# Nanobody substitutions against a GIY-YIG protein

The target is a GIY-YIG domain-containing protein from Flavobacteriales.

Target sequence: MSYYVYILYSKTLDRYYIGQTQNLEERIKRHNSKHKGFTGKTNDWIILYREVFANRREAIKREKEIKNKKSRKYIEYLLSEK

Starting nanobody binder, numbered sequentially: QVQLQESGGGLVMTGGSLRLSCAVSGRTSNIIGAAWFRQAPGKEREFVSGMWYHNGKTYSADSVKDRFTISRDKTKNTVYLQMNSLKPEDTAVYYCAALGQGPPGRGSRIESYAYWGQGTQVTVSS

The two are predicted to dock like this:
Amino acid sequence: MSYYVYILYSKTLDRYYIGQTQNLEERIKRHNSKHKGFTGKTNDWIILYREVFANRREAIKREKEIKNKKSRKYIEYLLSEK
Amino acid sequence: QVQLQESGGGLVMTGGSLRLSCAVSGRTSNIIGAAWFRQAPGKEREFVSGMWYHNGKTYSADSVKDRFTISRDKTKNTVYLQMNSLKPEDTAVYYCAALGQGPPGRGSRIESYAYWGQGTQVTVSS
């Protein structure tokens, strides 16, 4: 069973979005559809990055860690570092 | 399907310059970045320089970061590597690579790249 933490980008909004899911493909389709919520404001979300976890607790912890930085610079570091 | 075609390799003297090109064709809408890797005889393929398309930011291996510059021509779907101040240790086959969406690793990691060209030889002589 795999859990994903992922980073999306929208050119229209010039914004990143961080999420967690077990079904990445299904979730990205949802993000690109009209719906309530932040990502439903546009349909041009692309996936820049993902991390895979064996358990949900670690995925949620990682998702919160990235979100809590509240830093575009940190996200861009994650995309390129190491 | 995405195809990558490198060109511009050749023989050059130490201290010289060379520009590599990578034509990217096919279903390019899923491509979010590009990079150059290289492989010297008997060595593993190593990261050289890469870029993310969405923000234009580039990143390079420490050994080349002051000498090599990656760039992109969006209208031609072509990626370049400008190589200056070339040294014999830069001799290798240079490969263009492209990132598809949701890569399994970071931009400097070889396993992140879904699409690869055939390579172009660069030889730097003393």

All structures and effects on binding here are computed, not measured.

## Variant 1

Problem: How should G107L rank against the starting design in predicted binding?

Solution: Below it. Binder G107, in CDR3, forms a backbone hydrogen bond with target L79. With leucine, the model finds no reliable pose, suggesting that this close approach needs glycine's smallness or flexibility. The starting design remains the current lead.

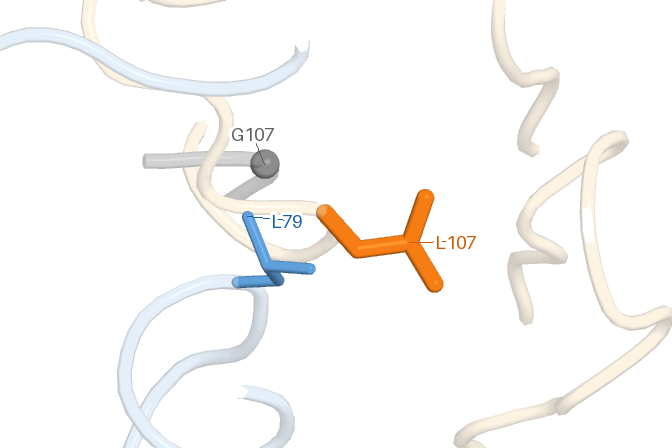
G107L beside target L79, with the old side chain gray, the new one orange and target residues blue. The close-ups each come from a single predicted structure, whose polar contacts are dashed; the description keeps to bonds found in a majority of the models.

## Variant 2

Problem: Is R106H with S108G predicted to bind more strongly, more weakly or the same?

Solution: More weakly, with an uncertain pose. In CDR3, R106 lies against target Y49 and L78 and forms a salt bridge with E81, while S108 only grazes target residues 80–82. Shorter, mostly neutral histidine probably cannot keep that bridge, though glycine may also contribute.

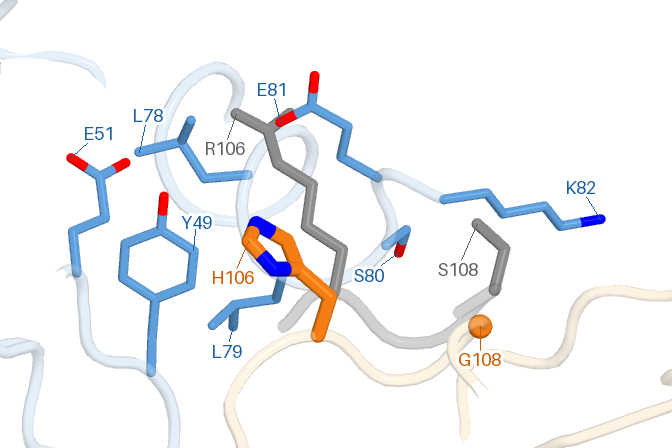
R106H and S108G near target Y49, L78 and E81.

## Variant 3

Problem: Would H54M, N55R and Q101V make a stronger or weaker predicted binder?

Solution: Much weaker, with no dependable pose. In CDR2, H54 hydrogen-bonds to target Y16 and N55 to target E76; in CDR3, Q101 bonds to the target's I47 backbone. Methionine and valine are poorly equipped for such bonds, but the three effects cannot be separated.

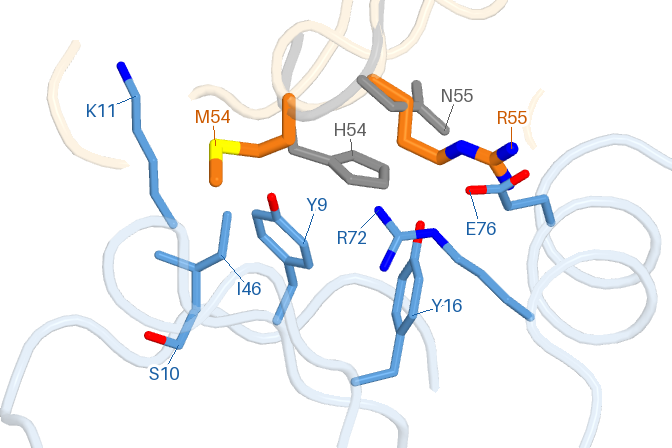
H54M and N55R overlaid on the earlier pose, near target Y9, Y16 and E76.

## Variant 4

Problem: Would P104D with R106W change predicted binding?

Solution: Yes, it becomes far weaker, and the pose is unresolved. P104, in CDR3, only brushes target R50. Aspartate could in principle pair with that arginine, but tryptophan removes the charge that binder R106 offers target E81, a plausible cost.

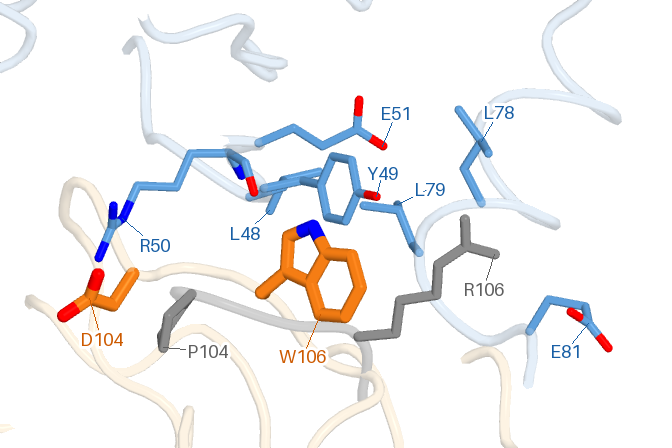
P104D and R106W overlaid on the earlier pose, near target Y49, R50 and E81.

## Variant 5

Problem: Does S108E favor or disfavor predicted binding?

Solution: It strongly disfavors it, leaving no trustworthy pose. Binder S108 makes little contact, but sits beside target E81 and the chain's end at K82. Repulsion between the glutamates is a likely explanation.

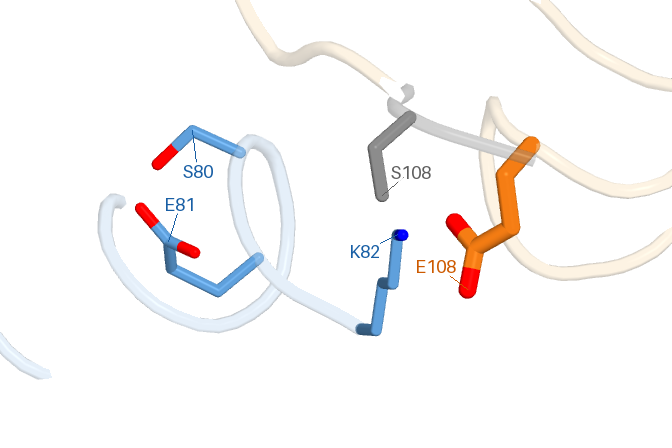
S108E beside target S80, E81 and K82.

## Variant 6

Problem: In which direction does H54L push predicted binding?

Solution: Sharply downward, with no convincing pose. Binder H54 nestles against target Y9, Y16 and L48 and hydrogen-bonds to Y16. Leucine offers neither a flat ring nor a polar group, so hydrophobicity alone appears insufficient.

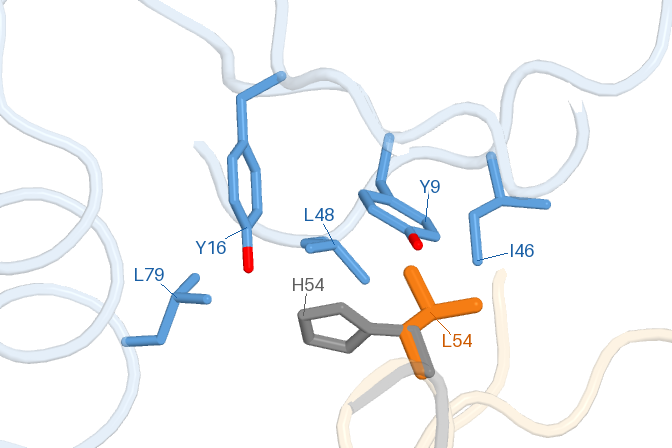
H54L overlaid on the earlier pose, near target Y9, Y16 and L48.

## Variant 7

Problem: Where should H54Y, R106D and S108V rank against the current lead in predicted binding?

Solution: Far below it, without a reliable pose. Aspartate puts negative charge where binder R106 pairs with target E81, tyrosine may crowd the histidine's site, and valine removes serine's hydroxyl. Any of these could contribute.

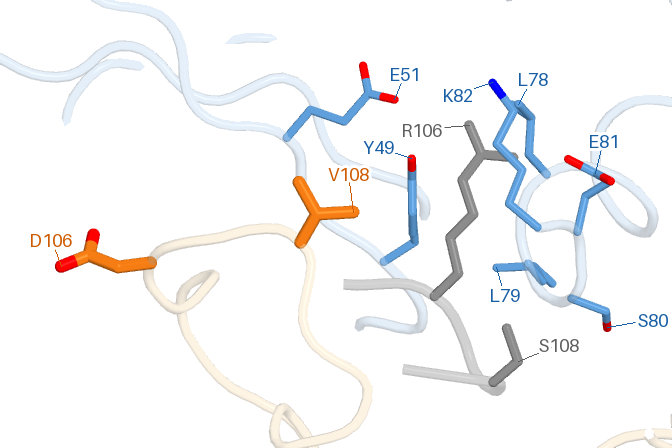
R106D and S108V overlaid on the earlier pose, near target Y49, S80 and E81.

## Variant 8

Problem: Is I32K with Y59E a stronger, weaker or unchanged predicted binder?

Solution: Much weaker, and its placement is uncertain. I32, in CDR1, touches target L48, while Y59, in CDR2, rests on target S80. Both substitutions put charge into packing contacts, which is probably costly.

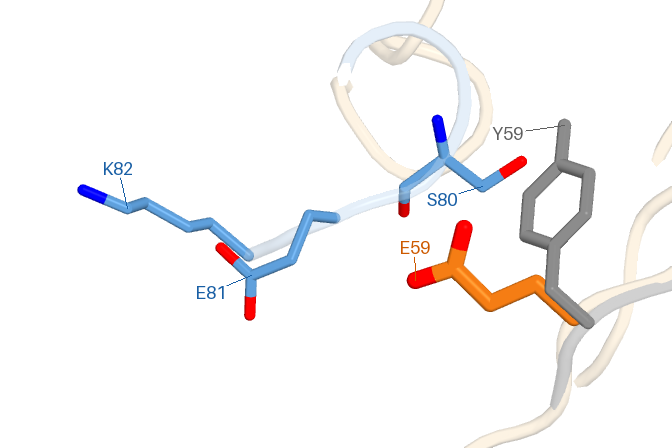
Y59E overlaid on the earlier pose, near target S80, E81 and K82.

## Variant 9

Problem: Would W52R, G100A and S108Q make a stronger or weaker candidate?

Solution: Stronger, the model suggests, and this becomes the current lead. In CDR2, W52 contacts target L48 and L79 and hydrogen-bonds to S80. Arginine still touches L79 but bonds to the backbones of L48 and L79.

Binder Q108 reaches further than serine, bonding to the target's S80 backbone and lying along E81 and K82. Position 100, in CDR3, makes no steady contact either way. The new backbone bonds plausibly help, but no substitution is isolated.

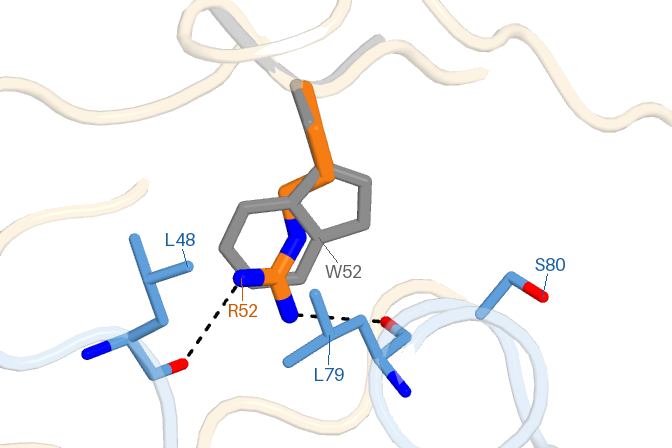
W52R beside target L48, L79 and S80.

## Variant 10

Problem: Would R52N with Q101E bind any differently in the model?

Solution: Yes, far more weakly, with no settled pose. Asparagine is probably too short to bridge target L48 and L79 as binder R52 does. Glutamate keeps Q101's shape but lacks its amide donor, which may break the bond to target I47.

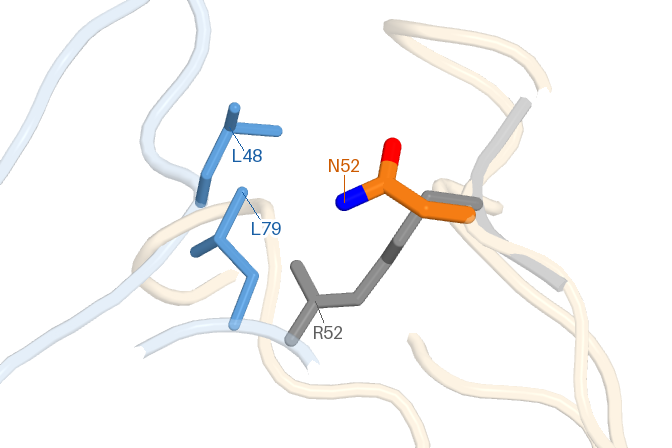
R52N overlaid on the earlier pose, near target L48 and L79.

## Variant 11

Problem: Do P104A, Q108S and A114D together favor or disfavor predicted binding?

Solution: They disfavor it. Binder A104 keeps the backbone bond that proline now makes with target R50, and position 114 in CDR3 has no steady contact before or after. Serine at 108 bonds to the target's S80 and K82 backbones but loses glutamine's packing against E81 and K82, a possible cause.

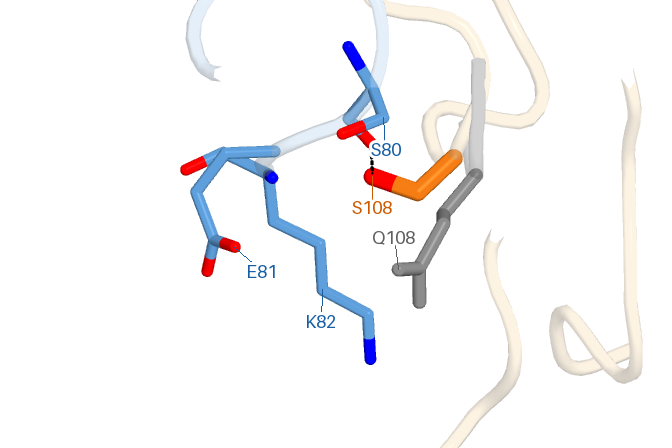
Q108S beside target S80, E81 and K82.

## Variant 12

Problem: Which way do H54L and P104L push predicted binding?

Solution: Steeply downward, leaving the pose in doubt. Leucine again removes binder H54's hydrogen bond to target Y16. Since H54L alone is damaging in variant 6, this says little about leucine at 104, beside target R50.

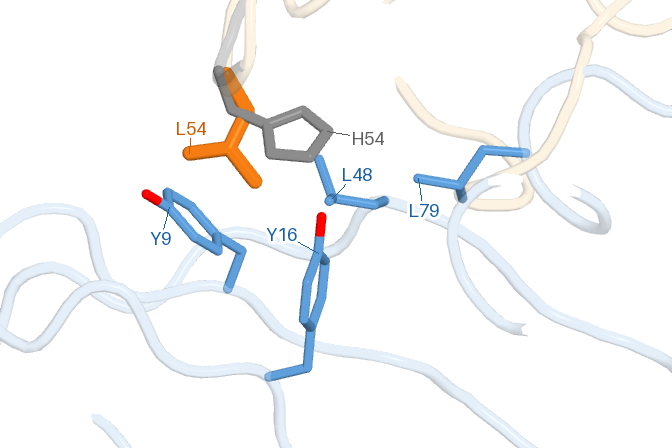
H54L overlaid on the earlier pose, near target Y9, Y16 and L48.

## Variant 13

Problem: How should P103A rank against the current lead in predicted binding?

Solution: Above it, so it is carried forward. In CDR3, P103 only skims target R50, and alanine just brushes Y49 and R50. However, binder G107 and Q108 gain backbone hydrogen bonds with target E81. Removing proline's ring may let the loop settle more closely.

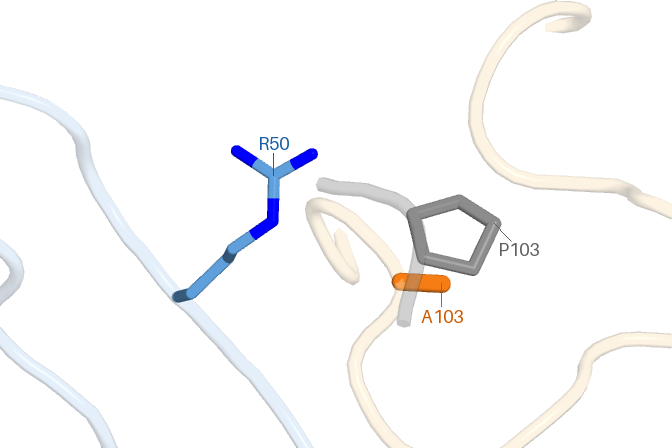
P103A beside target R50.

## Variant 14

Problem: Is P104A with R106K predicted to be stronger, weaker or unchanged?

Solution: Stronger, and it becomes the current lead. Alanine preserves the backbone bond with target R50. Binder R106 has by now shifted to target K82, touching it and bonding to its backbone. Lysine lies against target Y49, E81 and K82 and restores the E81 salt bridge. That may explain the gain, though alanine could share the credit.

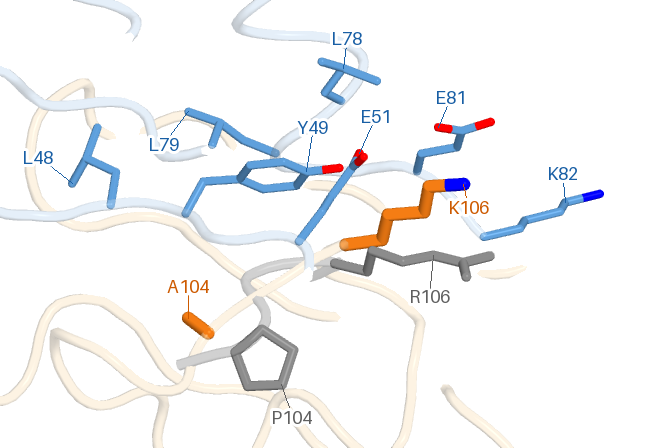
P104A and R106K near target Y49, E81 and K82.

## Variant 15

Problem: Would Y59E with G107R be a stronger or weaker predicted binder?

Solution: Far weaker, with no credible pose. Glutamate removes the binder's aromatic contact with target S80. Arginine adds bulk where G107 pairs its backbone with target L79 and E81, probably crowding the site as leucine may in variant 1.

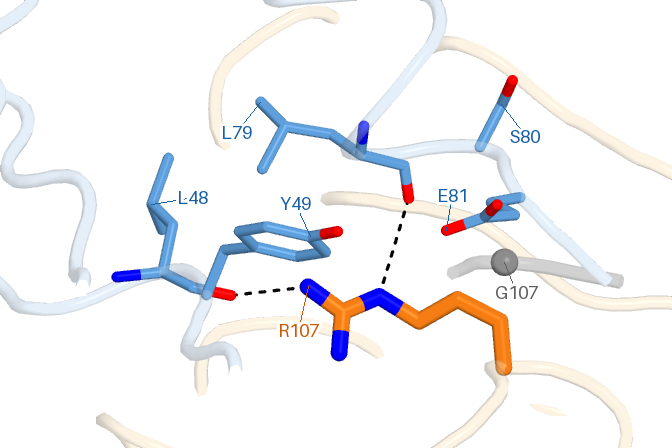
G107R near target L79, S80 and E81.

## Variant 16

Problem: Would I32L, R52H and G107L alter predicted binding?

Solution: Yes, it becomes much weaker. Binder L32 still touches target L48. H52 and L107 both keep bonds to the target's L79 backbone, but lose those to L48 and E81, respectively. Binder K106 also loses contact with target K82, and Q108 its backbone bond with E81. Together these changes suggest a loosened grip on the target's tail.

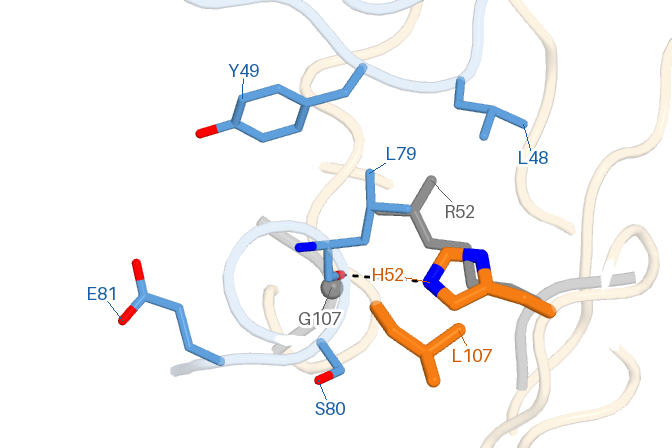
R52H and G107L near target L48, L79 and E81.

## What the predictions favor

Variant 14 is the best overall, carrying W52R, G100A, P103A, P104A, R106K and S108Q. It has a confidently modelled interface and is predicted to bind far better than the start.

Final sequence: QVQLQESGGGLVMTGGSLRLSCAVSGRTSNIIGAAWFRQAPGKEREFVSGMRYHNGKTYSADSVKDRFTISRDKTKNTVYLQMNSLKPEDTAVYYCAALAQGAAGKGQRIESYAYWGQGTQVTVSS

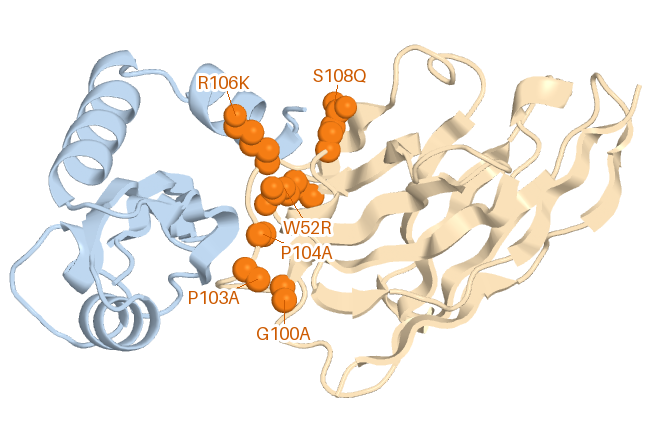
The final complex, with the target pale blue, the binder pale orange and changed side chains as orange spheres.

The predictions favor a binder that hydrogen-bonds to exposed backbone along the target's I47–R50 strand and L79–E81 segment. Long polar side chains suit this: R52 reaches target L48 and L79, Q101 reaches I47, and Q108 reaches S80. Binder G107 allows close backbone pairing, and alanine is preferred to proline at 103.

Around that core, the favored design has H54 against target Y9 and Y16, I32 against L48 and Y59 against S80. Its K106 and K57 form salt bridges with target E81 and E76, respectively.

Single substitutions argue against leucine at binder positions 54 or 107 and glutamate at 108. Combined substitutions argue, less conclusively, against shortening R52, putting charge at 32 or 59, replacing Q101, or losing the positive charge at 106.